This antibody Fv covers a mostly continuous patch of its target, a bacterial ferredoxin: the loop around residues 7 to 14, the strands that run through residues 26 to 34, and the turn that joins those strands. Ferredoxins are small iron-sulfur proteins that carry electrons. The patch mixes exposed backbone, a few aromatic rings and charges of both signs.

No binding experiment stands behind what follows; the structures and the effects on binding alike are a model's predictions.

Target sequence: MRVTVDFDRCASSGTCVQLVPDVFEIRDDGYLYLLNEEPDDARWDDLQEAADSCPTEAISISDG
Starting antibody, heavy chain then light chain: VH: QVQLVESGGGLVKPGGSLRLSCVSSGFDFGDYLMSWVRQAPGGGLEWVANILGLGTLTYYVDSVKGRFTSSRDNTKNSLFLQLNSLRAEDTGIYYCTRLDQYYDNWGQGTLVTVSS VL: DVVLTQSPLSLPVILGQPASISCRSSQSVLNKYGETRLNWFQQRPGQSPRRLIYKVSNRDSGVPERFSGSGSGTDFTLEISRVEAEDVGIYYCMQKFEGPLTFGQGTKVEIK

Folding the sequences together gives this model.
Amino acid sequence: MRVTVDFDRCASSGTCVQLVPDVFEIRDDGYLYLLNEEPDDARWDDLQEAADSCPTEAISISDG
Amino acid sequence: QVQLVESGGGLVKPGGSLRLSCVSSGFDFGDYLMSWVRQAPGGGLEWVANILGLGTLTYYVDSVKGRFTSSRDNTKNSLFLQLNSLRAEDTGIYYCTRLDQYYDNWGQGTLVTVSS
Amino acid sequence: DVVLTQSPLSLPVILGQPASISCRSSQSVLNKYGETRLNWFQQRPGQSPRRLIYKVSNRDSGVPERFSGSGSGTDFTLEISRVEAEDVGIYYCMQKFEGPLTFGQGTKVEIK
């Protein structure tokens, strides 16, 4: 799978980092960073929960 | 009608402490990273701290690490900055800000003066 | 740390004439996602700062069209096409490429 972020929409709440800290990091510049843009497909449910829990809907997940 | 209102500034001697507060309204405060920015006499701006929306992580400029602590109470729409071991170079106007990628909101600032 | 150096630091201007402010960064501020996170702020006398421009050239909502930003690499410019009396104040560039977030020294714009 592929994970993408709309950096203009991201509020940096910390929810995605809390749920999936091995994929998401918020650094001292205030931006969200992807530690892994193409996680294993076995991680689909965890990443879907992170995307669904994003308060500004900034996280997108796709098959490819 | 976003509002950010700082308070808690004042005159304090070196080595002293102050607690700054910022009360927000007009947006979903707990969703957003908030920042503290200070302005020295003469106009220079310096980022001081970021705190994530959940309050789970904070970042500081090196010159204040170990002396300043930011926190938030999302049930009260409130942001805090605890200023300890204050030095003359900490003198300035302290702004509570939403410096996210889309929004630009600043309070009016609260003046901190550190002087003998 | 990314150091931002503004030029000039003091800019007397004539109403209705153009004005230009330079900001040079000590390193590229283009991130791995292809974004150049260089912003411009205005602070009018007695007021808090207000963002004018984000990501080099994008005007914030409500910012007059006479303000424009440009640049690439390490060299960036804020332009005011026709200065108005309300444009008096201090202008700052600011980077969000990496922490710590940093501002230029400021450029004081005054009507001559």

Residues are numbered sequentially along each chain, not by an antibody scheme. In the starting model, the heavy chain lies along the target's 11–14 loop: heavy-chain Leu33, Gly53 and Leu54 pair backbone to backbone with it, while heavy-chain Asn50 and Tyr59 reach the backbone of target Asp28 and Ile26. The light chain covers target Phe7, Tyr31 and Tyr33, and light-chain Lys55 forms a salt bridge with target Asp8. The baseline is always the best design so far, and each round changes it.

What happens if heavy-chain L33Y in CDR-H1 is combined with light-chain R37F in CDR-L1 and G99P in CDR-L3?

Result: The trio is predicted to impair binding severely, so the baseline stays. Heavy-chain Leu33 had paired with the backbone of target Ala11 and touched Ser12 and Gly30; light-chain Arg37 lay against target Tyr31, and the backbone of light-chain Gly99 bonded to target Asp28. The model finds no trustworthy placement for the variant, so no single mutation can be blamed.

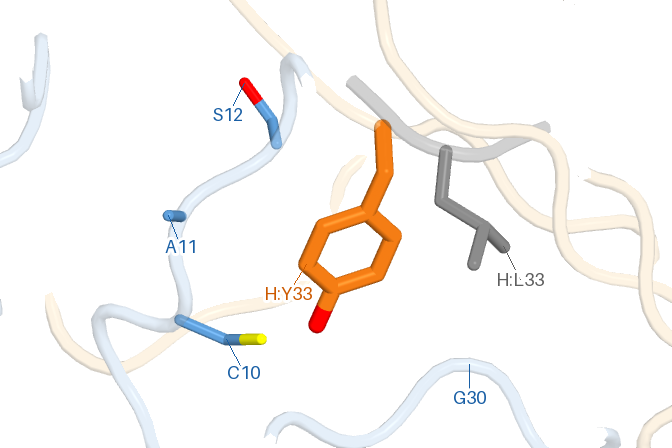
Heavy-chain L33Y near target Cys10, Ala11, Ser12 and Gly30, with the old side chain gray, the new one orange and the target's residues blue. Only one of the repeated predictions is pictured each time, with dashes for its possible hydrogen bonds; some don't hold up in repeat predictions, and the text doesn't count them.

What does heavy-chain Y102L, in CDR-H3, do on its own?

Result: Predicted affinity increases, and Leu102 joins the baseline. Tyr102 had made only marginal contact with target Asp8, whereas Leu102 rests against it. A smaller, flexible side chain may simply fit more closely here.

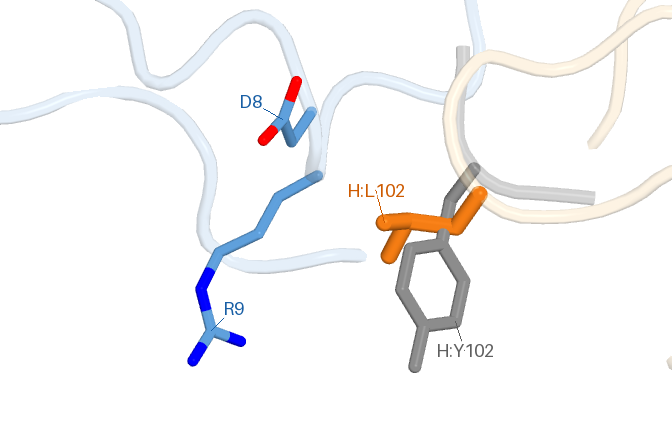
Heavy-chain Y102L near target Asp8 and Arg9.

Can a lysine stand in for a tyrosine in CDR-L1, as light-chain Y33K?

Result: The predicted effect is strongly negative, and the baseline is kept. Light-chain Tyr33 had touched target Phe7 and Tyr33 and bonded through its side chain to the backbone of target Leu34. Lys33 keeps only the Phe7 contact, and neighboring heavy-chain Gln101 and light-chain Glu35 lose theirs with Phe7. The likely reason is the loss of an aromatic ring among aromatic neighbors.

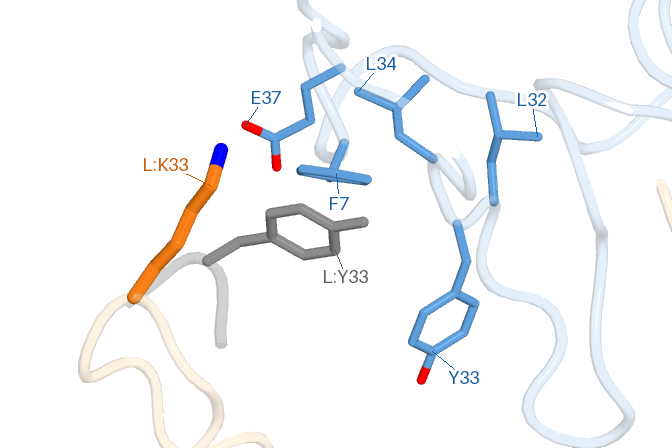
Light-chain Y33K near target Phe7, Leu32, Tyr33, Leu34 and Glu37.

What if two tyrosines lose their hydroxyls, heavy-chain Y32F (CDR-H1) and Y59F (CDR-H2), while light-chain L101Y in CDR-L3 gains a ring?

Result: Together they are predicted to diminish binding, and none is carried forward. Phe32 still touches target Ala11, and light-chain Tyr101 adds a hydrogen bond to the backbone of target Asp29. Phe59, however, loses the bond to the backbone of target Ile26, along with the contact to that residue. That loss is a plausible cause, though the three were not separated.

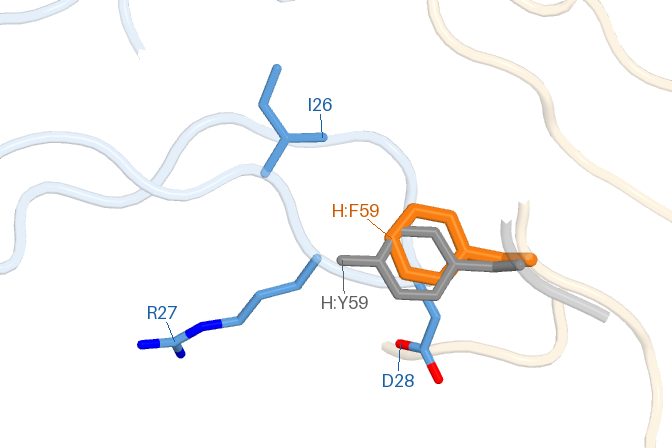
Heavy-chain Y59F near target Ile26, Arg27 and Asp28.

How do three changes of side-chain shape or polarity fare together: heavy-chain L33I (CDR-H1), light-chain R37N (CDR-L1) and light-chain L101M (CDR-L3)?

Result: This combination is predicted to be highly damaging, and the baseline stands. Before the change, heavy-chain Leu33 paired with target Ala11, light-chain Arg37 lay against target Tyr31, and light-chain Leu101 touched target Asp29. The variant has no reliable modelled pose, so its contacts cannot divide the blame.

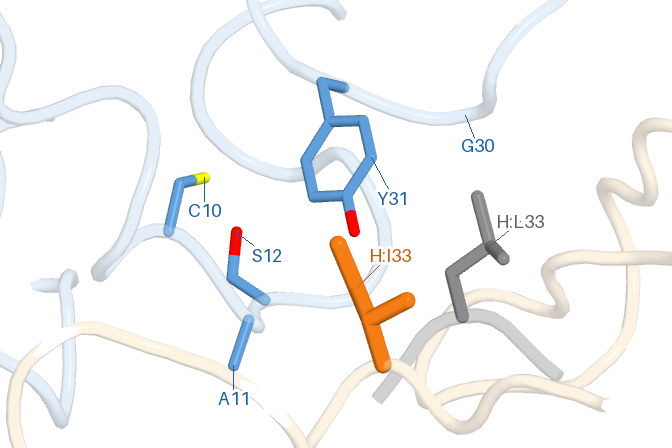
Heavy-chain L33I near target Cys10, Ala11, Ser12, Gly30 and Tyr31.

Does the interface accept heavy-chain N50Y and L54S, both in CDR-H2, with light-chain R37M in CDR-L1?

Result: Predicted affinity decreases sharply, and all three are dropped. Heavy-chain Asn50 had bonded to the backbone of target Asp28, Leu54 had covered target Gly14 and Thr15, and light-chain Arg37 had sat on target Tyr31. Tyrosine is much bulkier than asparagine and serine is less greasy than leucine, but without a dependable pose these remain only possible reasons.

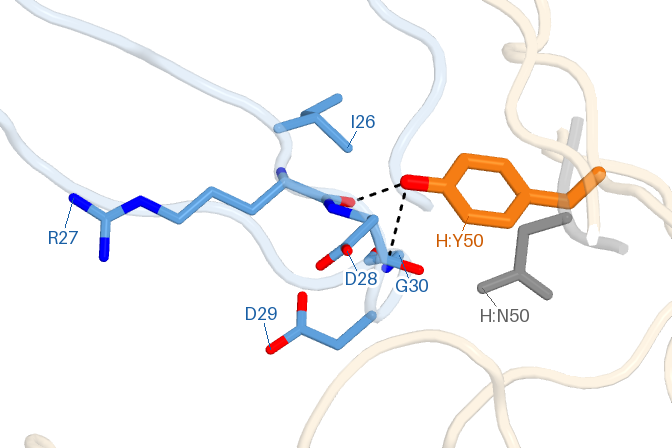
Heavy-chain N50Y near target Ile26, Arg27, Asp28, Asp29 and Gly30.

What follows from heavy-chain L52T in CDR-H2 together with L102R in CDR-H3?

Result: The pair is predicted to boost binding, and both mutations enter the baseline. Thr52 keeps the contact with target Ile26. Arg102 moves from target Asp8 to target Arg9, where two positive charges lie close together. That looks unfavorable, so the contacts do not explain the gain, and the credit cannot be split.

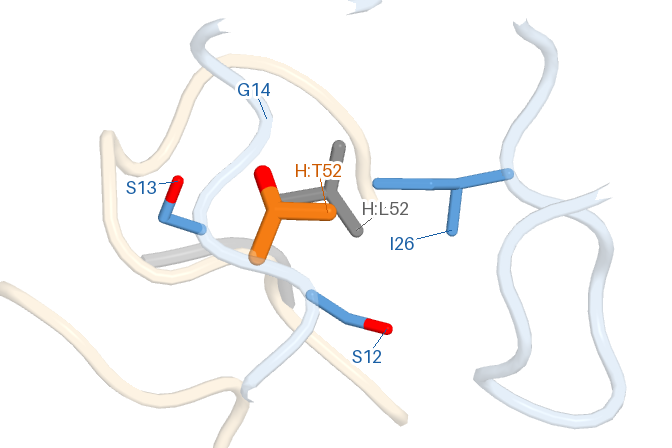
Heavy-chain L52T near target Ser12, Ser13, Gly14 and Ile26.

How does a four-part change read: heavy-chain Y32F in CDR-H1, L99W and Q101N in CDR-H3, and light-chain L101P in CDR-L3?

Result: Taken together, the four are predicted to improve binding, and all become part of the baseline. Phe32 holds its place on target Ala11, and light-chain Pro101 still touches target Asp29. Asn101 keeps hydrogen bonds to target Asp8 and Tyr31 but gives up Phe7. Trp99 shows no steady target contact in this round's model. Elsewhere, heavy-chain Leu57 gains target Val17, heavy-chain Arg102 gains Asp8 and light-chain Lys32 bonds to the backbone of Leu34. No one mutation can be credited.

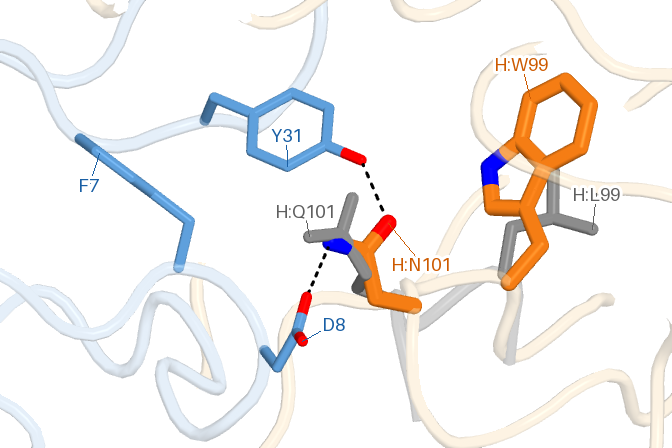
Heavy-chain Q101N and L99W near target Phe7, Asp8 and Tyr31.

What if heavy-chain D31N (CDR-H1), L54R (CDR-H2) and R102K (CDR-H3) meet light-chain K96L (CDR-L3)?

Result: The predicted effect is heavily negative, leaving the baseline unchanged. Asn31 still touches target Pro55, and light-chain Leu96 even adds target Asp29 to Tyr31. Arg54 keeps its backbone pairing with target Ser13 but no longer covers Gly14 and Thr15, and Lys102 has only a slight contact with Asp8. The lost coverage may matter, but the group hides each share.

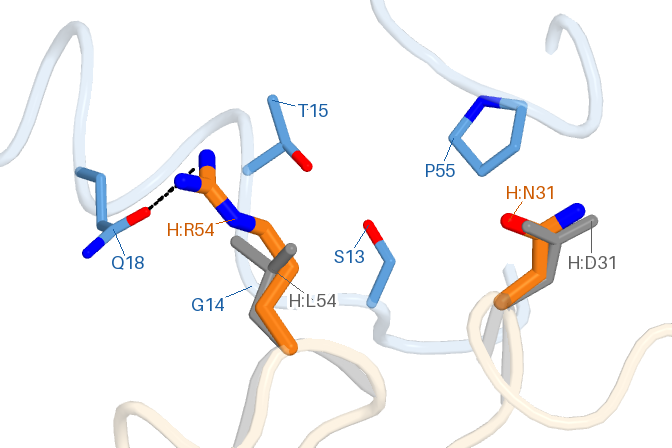
Heavy-chain L54R and D31N near target Ser13, Gly14, Thr15, Gln18 and Pro55.

Can the site do with smaller or uncharged side chains at four places: heavy-chain Y59G (CDR-H2) and R102N (CDR-H3), light-chain Y33V and E35N (both CDR-L1)?

Result: This set is predicted to be severely damaging, and it is set aside. Both tyrosines had bonded to target backbone, heavy-chain Tyr59 at Ile26 and light-chain Tyr33 at Leu34. Heavy-chain Arg102 had touched target Asp8 and Arg9, and light-chain Glu35 had touched Phe7. Removing two rings at once is a likely contributor, although the variant's pose is too uncertain to show it.

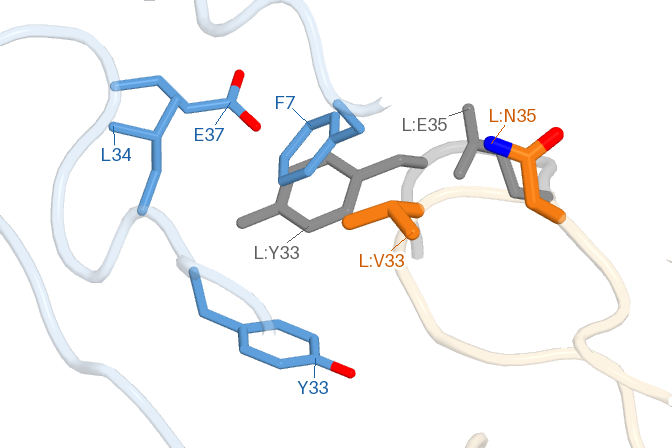
Light-chain Y33V and E35N near target Phe7, Tyr33, Leu34 and Glu37.

Does one hydroxyl matter in heavy-chain Y103F, in CDR-H3?

Result: The mutation is predicted to be tolerated, with essentially no change, so the baseline is kept. Neither Tyr103 nor Phe103 has a steady contact with the target, which probably explains the indifference.

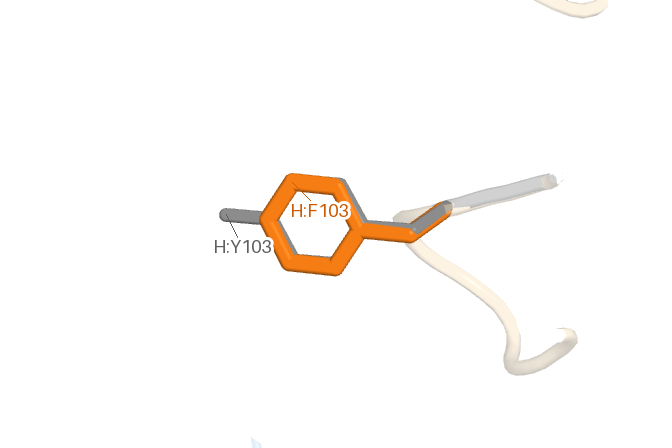
Heavy-chain Y103F, with no target residue close enough to be drawn.

What do two tyrosines do, heavy-chain L33Y in CDR-H1 and R102Y in CDR-H3?

Result: Binding is predicted to suffer badly, and neither is adopted. Tyr33 keeps every listed contact of Leu33, to target Ala11, Ser12 and Gly30. Tyr102 stays on target Asp8 but leaves Arg9. So small a difference in contacts does not account for so large a predicted loss.

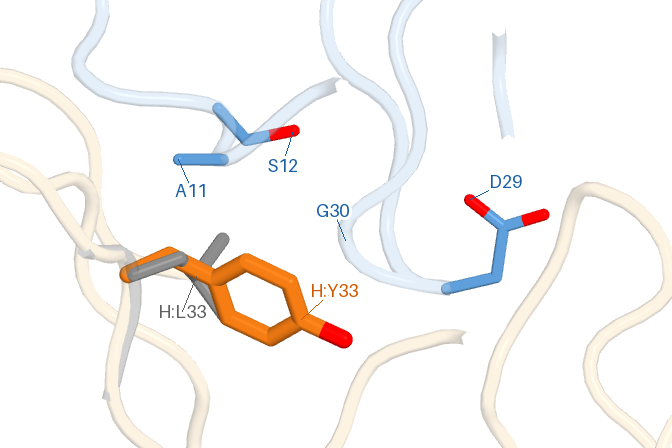
Heavy-chain L33Y near target Ala11, Ser12, Asp29 and Gly30.

Would a small polar side chain serve in CDR-L1, as light-chain Y33N?

Result: Predicted affinity falls steeply, and Tyr33 remains in the baseline. Asn33 still touches target Phe7 but loses target Tyr33 and the bond to the backbone of Leu34. Light-chain Arg37 gains a salt bridge with target Asp29, which evidently does not compensate in the model. As with lysine, the missing ring is the likely problem.

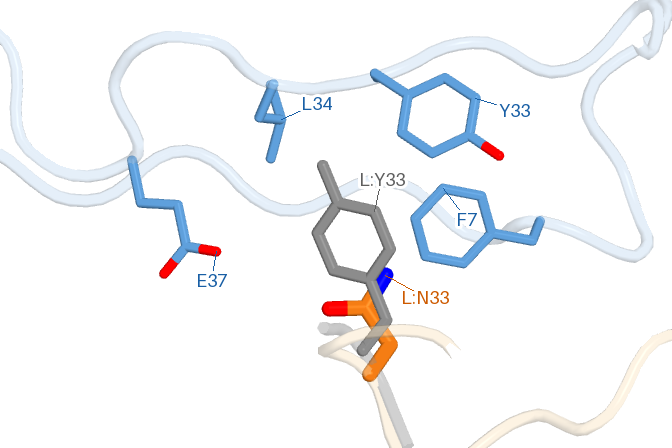
Light-chain Y33N near target Phe7, Tyr33, Leu34 and Glu37.

What does light-chain R37V, in CDR-L1, do when tested alone?

Result: This mutation is predicted to impair binding, and the baseline holds. Arg37 had touched target Tyr31 and hydrogen-bonded to target Tyr33. Val37 touches Tyr31 and Phe7, but it cannot make a side-chain hydrogen bond, and light-chain Glu98 also loses its backbone bond to target Tyr33. Lost polar contacts are the probable reason.

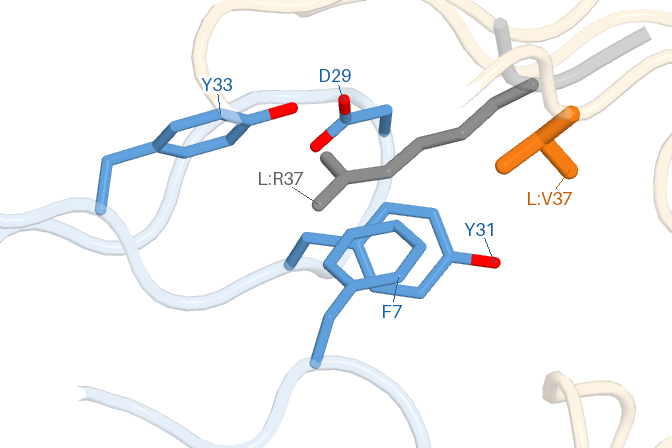
Light-chain R37V near target Phe7, Asp29, Tyr31 and Tyr33.

How does the heavy chain take L33F in CDR-H1 with N50R and T52S in CDR-H2?

Result: The three are predicted to be very damaging, and the baseline is unchanged. Leu33 had paired with target Ala11, Asn50 had bonded to the backbone of Asp28, and Thr52 had touched Ile26. Arg50 is far larger than asparagine, which may disturb a close fit, but the model offers no convincing pose to test that.

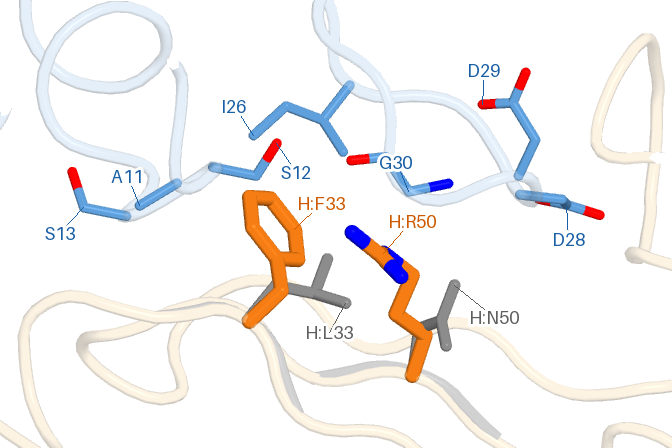
Heavy-chain L33F and N50R, laid onto the earlier design's pose, near target Ala11, Ser12, Ser13, Ile26, Asp28, Asp29 and Gly30.

What comes of heavy-chain D31N (CDR-H1) and G53S (CDR-H2) with light-chain Y33L (CDR-L1) and P100K (CDR-L3)?

Result: Together they are predicted to diminish binding greatly, and all are left out. Heavy-chain Asp31 had touched target Pro55, Gly53 had paired with the backbone of Ser12 and Ser13, light-chain Tyr33 had held Phe7, Tyr33 and Leu34, and Pro100 had touched Asp28. Loss of the light-chain tyrosine's ring is a likely part of the cause, but the pose is unreliable.

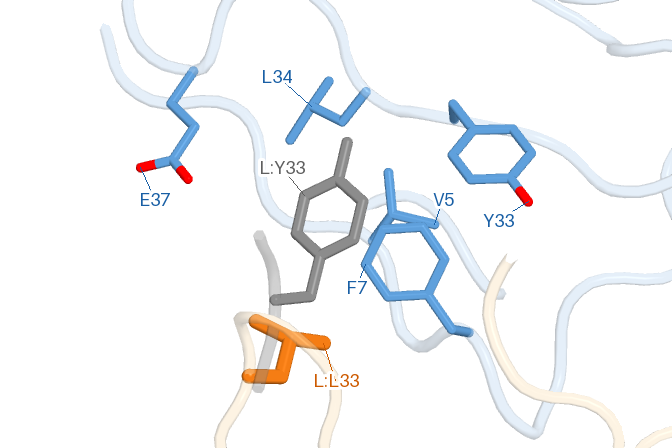
Light-chain Y33L near target Val5, Phe7, Tyr33, Leu34 and Glu37.

Does removing a negative charge by heavy-chain D28T, in CDR-H1, change anything?

Result: There is practically no predicted effect, and the baseline stays as it is. Neither Asp28 nor Thr28 in the heavy chain has a steady contact with the target, so the position is probably too remote to matter much.

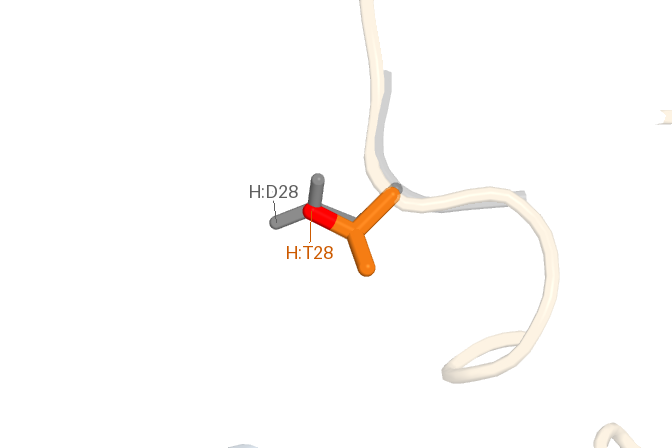
Heavy-chain D28T, with no target residue close enough to be drawn.

What if heavy-chain D100G and R102L, both in CDR-H3, are joined by light-chain K32E in CDR-L1?

Result: The combination is predicted to be advantageous, and all three mutations join the baseline. Heavy-chain Asp100 had only grazed target Cys10 and Ala11, and Gly100 has no steady contact. Leu102 keeps target Asp8 and ends the approach of like charges at Arg9. Light-chain Glu32 trades a bond to the backbone of Leu34 for a salt bridge with target Arg27, though it sits near Glu37, also negative. Better charge matching may help, but the shares are unknown.

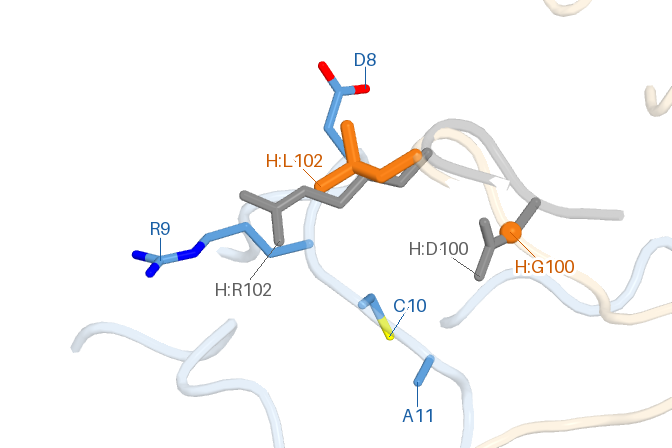
Heavy-chain R102L and D100G near target Asp8, Arg9, Cys10 and Ala11.

This last baseline is the best design overall, with predicted binding far better than the start. It carries heavy-chain Y32F, L52T, L99W, D100G, Q101N and Y102L, and light-chain K32E and L101P.

Final antibody, heavy chain then light chain: VH: QVQLVESGGGLVKPGGSLRLSCVSSGFDFGDFLMSWVRQAPGGGLEWVANITGLGTLTYYVDSVKGRFTSSRDNTKNSLFLQLNSLRAEDTGIYYCTRWGNLYDNWGQGTLVTVSS VL: DVVLTQSPLSLPVILGQPASISCRSSQSVLNEYGETRLNWFQQRPGQSPRRLIYKVSNRDSGVPERFSGSGSGTDFTLEISRVEAEDVGIYYCMQKFEGPPTFGQGTKVEIK

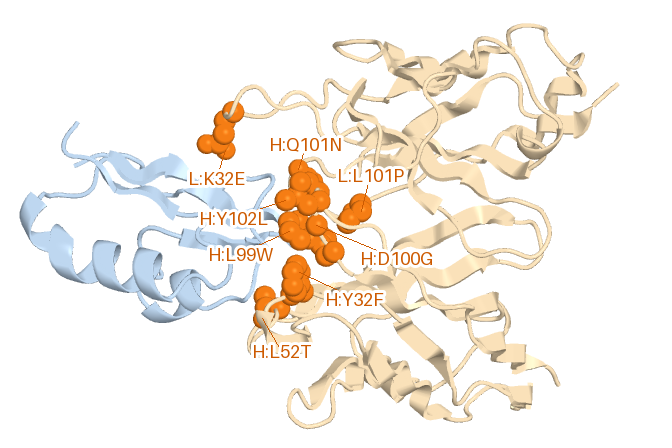
The whole final complex, with the target pale blue, the binder pale orange and the side chains that differ from the start shown as orange spheres.

What does this target want from a binder? The clearest answer is an aromatic side chain at light-chain position 33. The predictions favor tyrosine, which meets target Phe7 and Tyr33 and bonds to the backbone of Leu34; lysine and asparagine each fail alone, and valine and leucine appear only in failing groups. Light-chain position 37 favors arginine, beside target Tyr31 and Tyr33. Valine alone is worse there, and phenylalanine, asparagine and methionine occur only in losing combinations.

Along the target's 11–14 loop, the predictions favor keeping heavy-chain Leu33, Gly53 and Leu54, and also Asn50 and Tyr59, which reach the strand backbone. Every round that alters one of them loses, but always in company, so this advice is cautious. Large or charged replacements at position 50, and loss of the hydroxyl or ring at position 59, are best avoided.

Heavy-chain position 102 favors a compact, greasy leucine over tyrosine; arginine appears in one winning pair, but leucine replaces it in the final design. Heavy-chain Phe32, Thr52, Trp99 and Asn101 and light-chain Pro101 are all compatible with strong predicted binding, without individual proof. In the final model Trp99 touches target Ala11, Ser12, Gly30 and Tyr31. On charge, the predictions are consistent with placing acids near target Arg27, as light-chain Glu32 and Glu98 do, and a base near Asp8, as light-chain Lys55 does. Heavy-chain positions 28 and 103, which lack steady contact, offer little to gain from the changes tried.